The target is the CTCK domain of CCN family member 3 from Xenopus laevis: CVRVRKTTKPIHFHYKNCTSVQPYKPKFCGQCSDGRCCTPHSTKTMHVEFVCPQKRIVKKPVMVISTCVCHYNCP

The starting design is a 71-residue minibinder: MSEEQARNAAEFERIMAHHAKHMAARYKKEYEETGDPKVLQKAKQFMESQEMIRESILESVNFPLEDDDDS

Predicted structure:
Amino acid sequence: CVRVRKTTKPIHFHYKNCTSVQPYKPKFCGQCSDGRCCTPHSTKTMHVEFVCPQKRIVKKPVMVISTCVCHYNCP
Amino acid sequence: MSEEQARNAAEFERIMAHHAKHMAARYKKEYEETGDPKVLQKAKQFMESQEMIRESILESVNFPLEDDDDS
Repeated sequence: CVRVRKTTKPIHFHYKNCTSVQPYKPKFCGQCSDGRCCTPHSTKTMHVEFVCPQKRIVKKPVMVISTCVCHYNCP
Repeated sequence: MSEEQARNAAEFERIMAHHAKHMAARYKKEYEETGDPKVLQKAKQFMESQEMIRESILESVNFPLEDDDDS
């Protein structure tokens, strides 16, 4: 199965009153060609910089989906 | 909000709920098999990260959603 994007343009992440310095285009799991579920298999951690009030910069770990797999037991 | 935007948001919410449910079940099973407390921390971090991402995308409701094949 394949990963899909759910945005056409990169978007800035928002965390509390903070906004990410760079935009991101996060990926999600799509569909399998045979109708099975495509679901997350592995994740990875990105270190995202945010600009917060009073021009503070913080780095926050953000876990995202890395790979997807097909299976039958769809919840 | 337009009907198309509402449809796209509803589809996205279903996908996010499906991913969260699936990953929660997998982290629970991993913890039961390994007893590793870091698995619980990873699960918490993943769920918090996905909630942040969900909210960020939903704030972009005028932002069209598309499926792209990336593999």

The binder lays two helices and a trailing loop across the target's strands and loops. On helix 1, Phe12, Met16 and His19 surround target Phe28, while His22, Met23 and Arg26 meet the target strand from Thr39 to His41. On helix 2, Phe46 covers target Met63 and Ile65, Ser49 and Gln50 hydrogen bond to the backbone of that methionine, and Met52 and Ile53 reach the nonpolar surface around target Phe13. The binder's loop runs past target Thr7 and Thr8. All structures and outcomes described here are computed predictions, with no measurements behind them.

## Variant 1

What H19W + M52R + F63Q + D67E does, basically, is sharply reduce predicted binding, so the starting design is retained. The variant cannot be placed reliably on the target, leaving only the old contacts to interpret.

Binder Phe63 and Asp67 are marginal to the starting interface. Binder His19, however, fits among target Phe28, Cys29, Pro40 and Ile65, and binder Met52 lies against target Phe13, Tyr15, Phe50 and Val62. Tryptophan may crowd the first site, and arginine's charge probably suits the hydrophobic second site poorly, but neither effect is isolated.

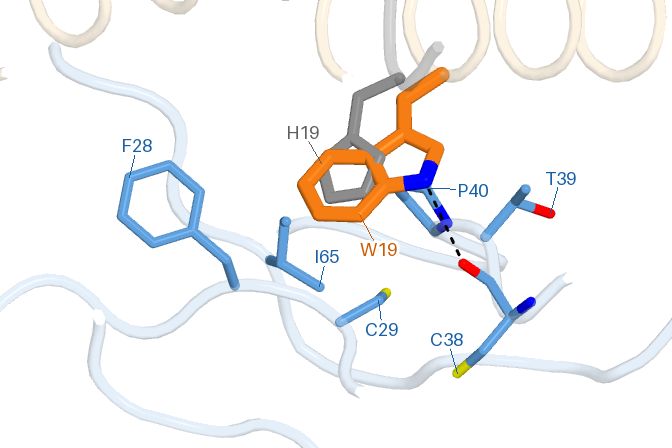
H19W is shown with target Phe28, Cys29, Pro40 and Ile65, with the old side chain gray, the new one orange and target residues blue. Dashes in these pictures mark polar contacts in a single prediction; the text follows the consensus of the predictions, so the two can differ.

## Variant 2

When Q45W + F63R + P64S is applied, modelled binding weakens, and the changes are dropped. On helix 2, Trp45 meets the same target residues as glutamine, Pro61 and Met63. In the binder loop, Arg63 gains a hydrogen bond to target His14, but Ser64 loses proline's backbone hydrogen bond to target Thr8. The binder also shifts, separating its Met52 from target Phe50 and its Ile53 from target Phe28. That lost hydrophobic packing may outweigh the new contacts.

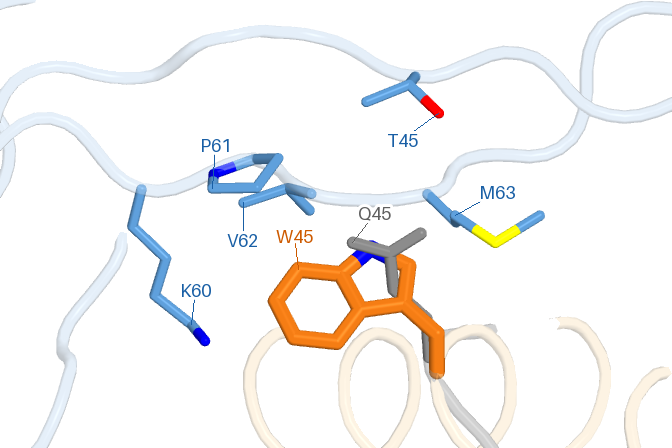
Q45W is shown with target Pro61, Val62 and Met63.

## Variant 3

With Y27Q + L65G present, the binder's hold on the target is predicted to stay about the same, and the starting design stands. Tyr27 on helix 1 only grazes the target, so glutamine has little to lose. In the loop, Gly65 trades leucine's packing against target Thr7 for a backbone hydrogen bond with target Lys6. Helix 1 both gains and loses contacts, and these exchanges may roughly cancel.

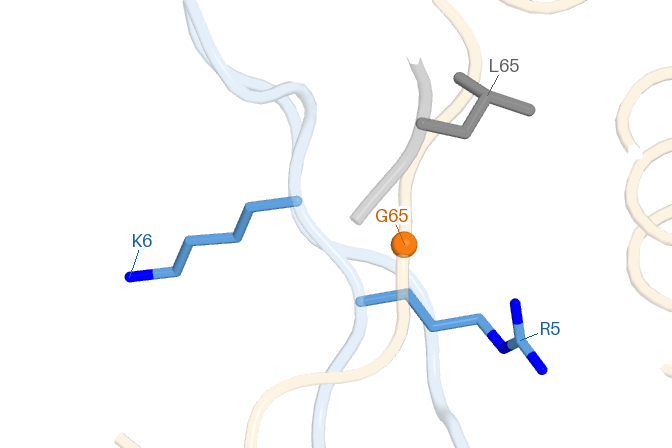
L65G is shown with target Arg5 and Lys6, with the old binder laid onto the new pose.

## Variant 4

The E11R + H18M + H19E variant is predicted to leave this binder better able to bind the target, and it becomes the best design so far. All three changes lie on helix 1. Position 11 has no stable contact before or after, and Met18 gives up histidine's packing against target Thr39 and Pro75. Glu19 keeps the contacts of His19, including the hydrogen bond to the backbone of target Cys29.

Elsewhere, binder Arg26 and Tyr27 gain hydrogen bonds to target His41 and Thr43, respectively. Helix 1 may therefore sit more favorably, although the contacts of the changed residues do not themselves explain the gain.

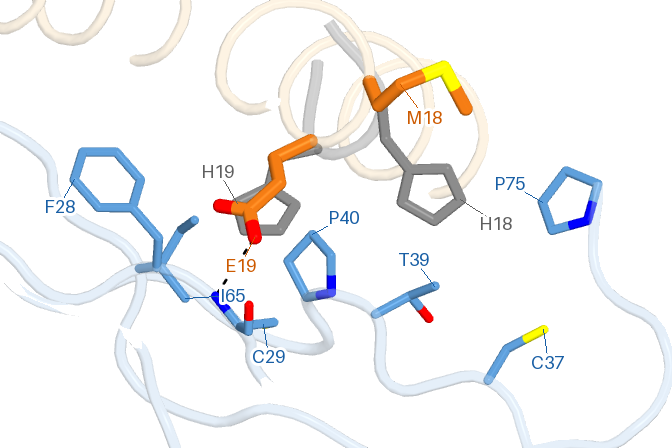
H19E and H18M are shown with target Phe28, Cys29, Thr39, Pro40 and Pro75.

## Variant 5

What R11E + E19N + Q41E + L65G does is leave predicted binding about as it was, so variant 4 is retained. Binder Glu11 forms a salt bridge with target Arg5, while position 41 on helix 2 stays out of contact. The shorter Asn19 loses target Phe28 but still bonds to the Cys29 backbone, suggesting that this bond needs no negative charge. Gly65 again exchanges side-chain packing for a backbone bond to target Lys6. The gains may be offset by losses that include a hydrogen bond from binder Arg26 to target His41.

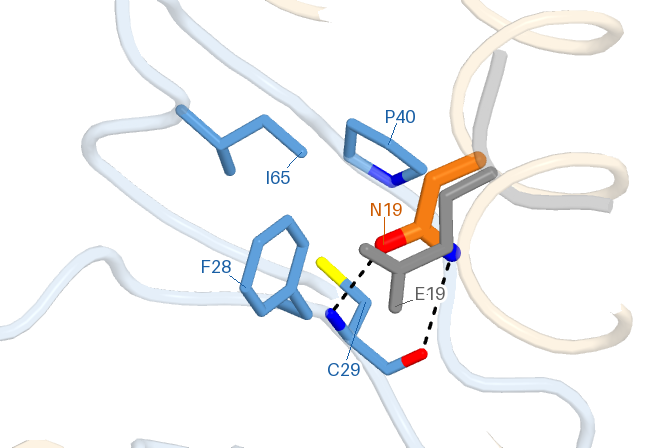
E19N is shown with target Phe28, Cys29, Pro40 and Ile65.

## Variant 6

When I57V + L65S is applied, contact with the target is expected to strengthen, and both changes are carried forward. On helix 2, the smaller Val57 keeps target Ile11 but no longer reaches Thr7 or Phe28. In the loop, Ser65 replaces leucine's packing against target Arg5, Lys6, Thr7 and Phe28 with a backbone hydrogen bond to Lys6.

Smaller side chains may let this end of the binder settle better. Glycine forms the same bond in variants 3 and 5 without a net benefit, however, so the bond alone is an incomplete explanation.

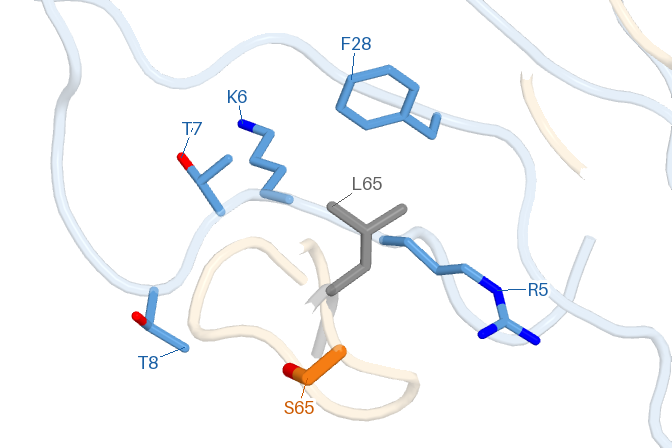
L65S is shown with target Arg5, Lys6, Thr7, Thr8 and Phe28.

## Variant 7

With Q45L + E59K + E66P present, the binder's computed hold is essentially unchanged, and variant 6 remains the best design so far. On helix 2, Leu45 rests against target Pro61 and Met63 and Lys59 against target His14, just as their predecessors do. In the loop, Pro66 settles against target Arg5 and binder Asp68 forms a salt bridge with target Arg3. Binder Ser65 loses its bond to target Lys6, so the loop appears to swap one attachment for a comparable one.

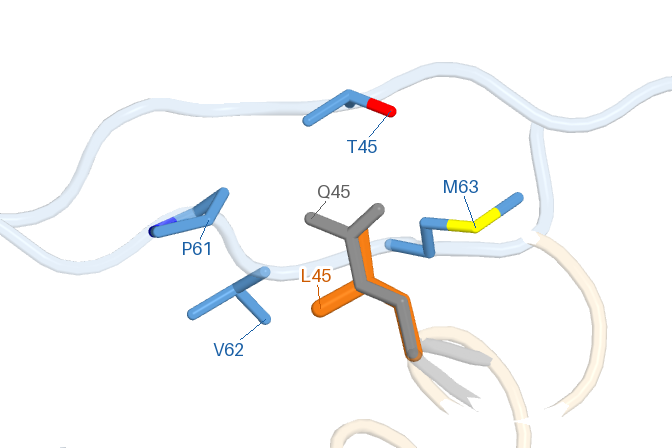
Q45L is shown with target Thr45, Pro61, Val62 and Met63.

## Variant 8

The M18G + R26H + S65E + D69Y variant is predicted to be less able to bind the target and is set aside. On helix 1, Gly18 loses contact with target Thr39, and His26 loses arginine's hydrogen bonds to the backbone of target Pro40 and His41. In the loop, Glu65 gives up the bond to target Lys6, while Tyr69 gains packing against target Gly30 and Gln31. Histidine's shorter reach and glycine's tendency to destabilize helices are plausible causes, but the four changes cannot be separated.

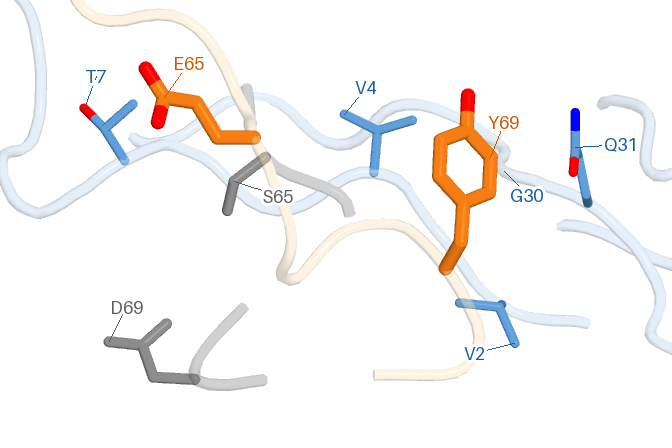
D69Y and S65E are shown with target Thr7, Gly30 and Gln31, with the old binder laid onto the new pose.

## Variant 9

What Q50F + M52Q + E59K + S65L does, in essence, is reduce predicted binding, and none of it is kept. Binder Phe50 gains packing against target Phe28 and Ile65 but cannot make glutamine's hydrogen bond to the backbone of target Met63. Binder Gln52 leaves the patch formed by target Phe13, Tyr15, Phe50 and Val62 and bonds to target Lys60 instead. Binder Lys59 stays on target His14, and Leu65 regains packing at the cost of its backbone bond.

As in variant 1, a polar replacement for Met52 accompanies a poorer result, which suggests that the patch prefers a nonpolar partner.

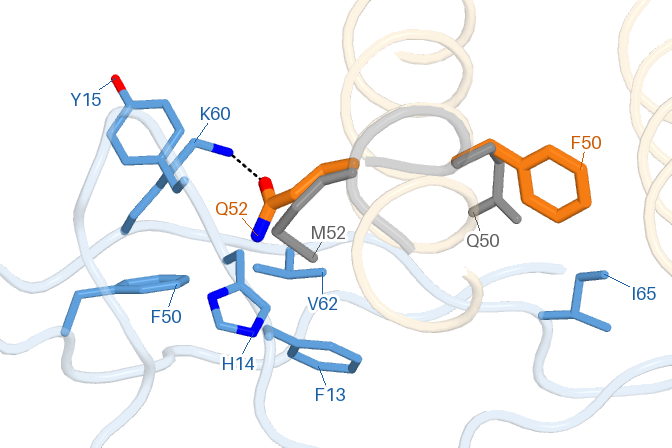
M52Q and Q50F are shown with target Phe13, Tyr15, Phe50, Lys60, Val62 and Ile65.

## Variant 10

When A10R + K21R + K42E + E59K is applied, modelled binding strengthens slightly, making this the best design so far. Positions 10 and 21 on helix 1 have no lasting target contact before or after. On helix 2, Glu42 only brushes target Met63, which lysine rests against, and position 59 stays on target His14. The binder becomes more positive overall, but the contacts offer no clear reason for the small gain.

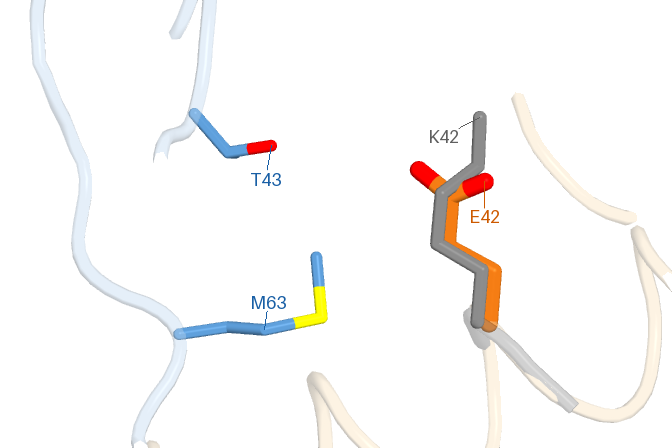
K42E is shown with target Thr43 and Met63.

## Variant 11

With E19N + V57I + V61G + S65L present, the binder's hold is expected to remain much the same, so variant 10 is retained. Binder Asn19 again preserves the bond to the backbone of target Cys29, and loop position 61 remains out of contact. Ile57 regains target Thr7 and Phe28, while Leu65 exchanges the bond to target Lys6 for packing against Thr8. Both changes from variant 6 are undone here without a clear cost, so their benefit may depend on the surrounding sequence.

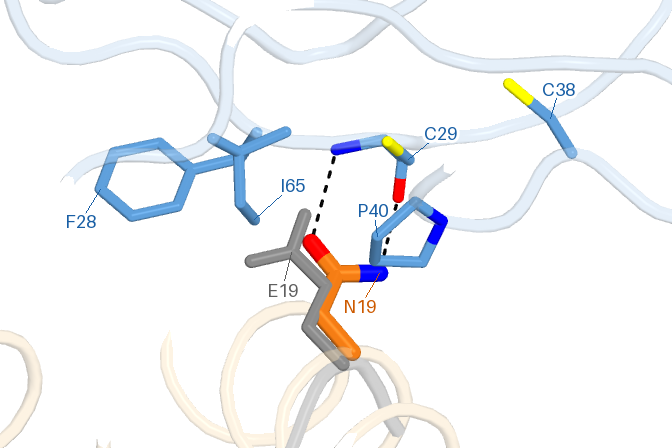
E19N is shown with target Phe28, Cys29, Cys38, Pro40 and Ile65.

## Variant 12

The A17E + E42K + K59E variant is computed to leave the binder less able to bind the target and is not adopted. Glu17 on helix 1, like alanine, makes no stable contact. Binder Lys42 recovers packing against target Met63, and Glu59 stays on target His14. These contacts do not account for the decline. Altered charge distribution or the loss of a helix-favoring alanine could contribute.

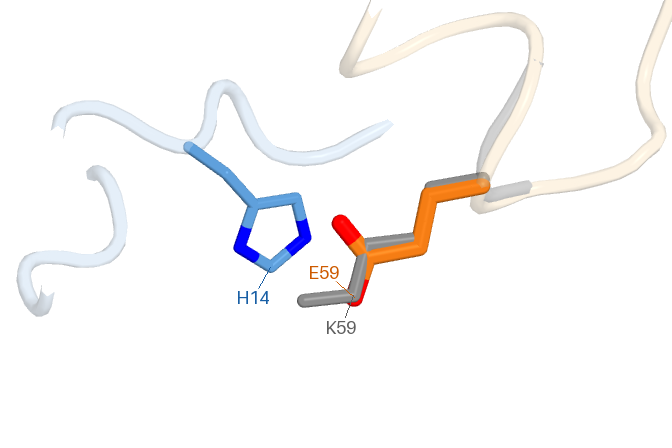
K59E is shown with target His14.

## Variant 13

What Q45L + V61L + E66P does is leave predicted binding roughly where it was, and variant 10 stands. Binder Leu45 keeps glutamine's partners, target Pro61 and Met63, and Leu61 finds no target surface to cover. Pro66 loses glutamate's salt bridge with target Arg5 but hydrogen bonds to that residue through its backbone, as binder Ser65 now also does. These bonds may compensate for the lost charge pair.

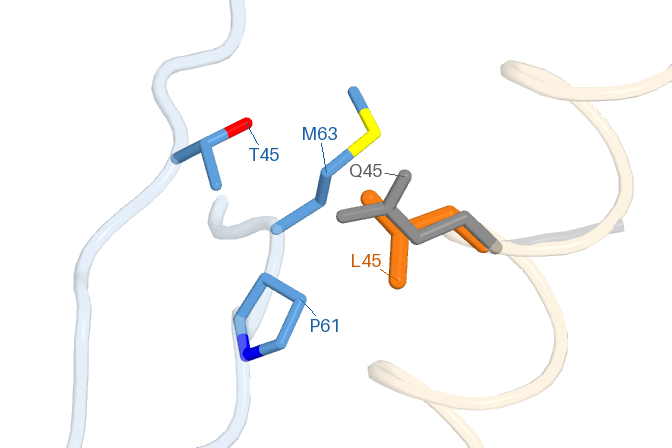
Q45L is shown with target Thr45, Pro61 and Met63.

## Variant 14

When Q45L + E66P is applied, binding is predicted to persist nearly unchanged, and the pair is not kept. Binder Leu45 again matches glutamine's contacts. Pro66 replaces the salt bridge with hydrogen bonds from its backbone to target Arg3 and Arg5, while binder Ser65 loses its bond to target Lys6. The similar outcome of variant 13 implies that V61L has little effect there.

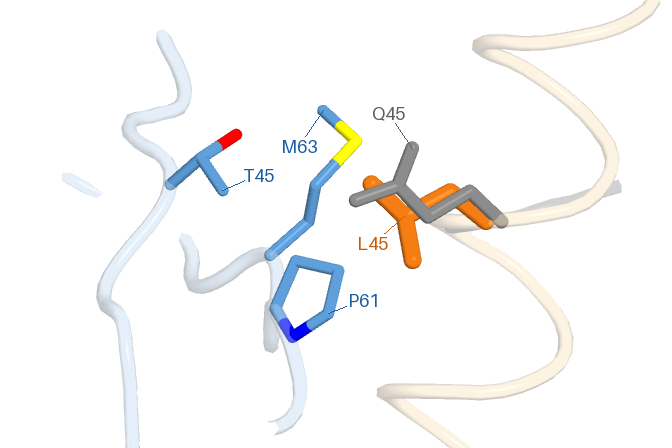
Q45L is shown beside target Thr45, Pro61 and Met63.

## Variant 15

With Q50H + K59E present, the binder's modelled hold stays about level, and neither change is carried forward. Binder His50 loses glutamine's hydrogen bond to the backbone of target Met63, so that bond appears dispensable here. Glu59 lies against target His14 as lysine does, and the level result argues against K59E alone causing the decline in variant 12.

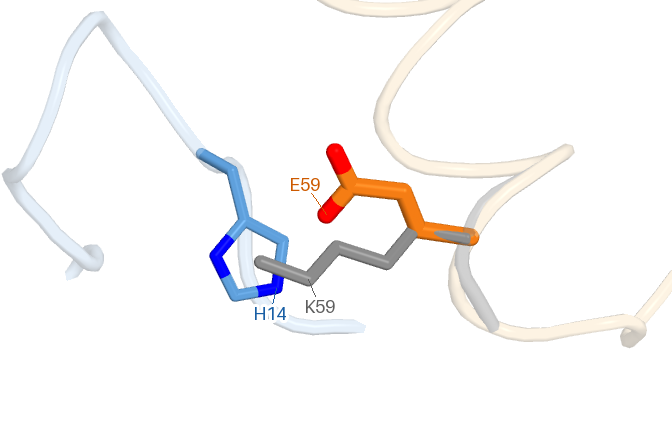
K59E is shown beside target His14.

## The resulting design

The best design overall is variant 10, which is predicted to bind far better than the starting design. It carries A10R + E11R + H18M + H19E + K21R + K42E + I57V + E59K + L65S, accumulated through variants 4, 6 and 10.

Its sequence is: MSEEQARNARRFERIMAMEARHMAARYKKEYEETGDPKVLQEAKQFMESQEMIRESVLKSVNFPSEDDDDS

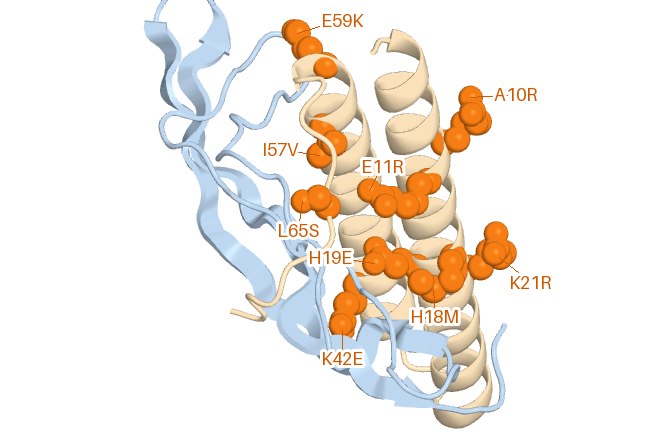
The whole final complex is shown with the target pale blue, the binder pale orange and the side chains that differ from the start as orange spheres.

## What the target wants from a binder

The predictions favor a hydrophobic core bordered by hydrogen bonds to the target backbone. Binder Phe12, Met16 and Ile53 cover target Phe28, binder Met23 meets target Pro40, and binder Phe46 covers target Met63 and Ile65. Binder His22, Ser49 and Ser56 bond to the backbone of target Pro40, Met63 and His14, respectively. None of these positions is varied, so their importance is inferred from structure alone.

Among the varied positions, always changed in groups, the predictions favor nonpolar Met52 against the target's aromatic patch and the long hydrogen-bond donor Arg26 beside target Pro40 and His41. Binder position 19 suits a modest polar side chain, glutamate or asparagine, that reaches the backbone of target Cys29. The small pair Val57 and Ser65 helps in one setting but does not appear essential. Binder position 45 accepts glutamine or leucine, position 59 either charge, and position 66 glutamate or proline.

The predictions disfavor combinations that put a polar or charged residue at binder position 52, tryptophan at 19 or 45, serine in place of Pro64, or glycine at 18 together with a shorter side chain at 26. In these variants, new contacts at the edge do not make up for disturbed core packing or lost backbone hydrogen bonds.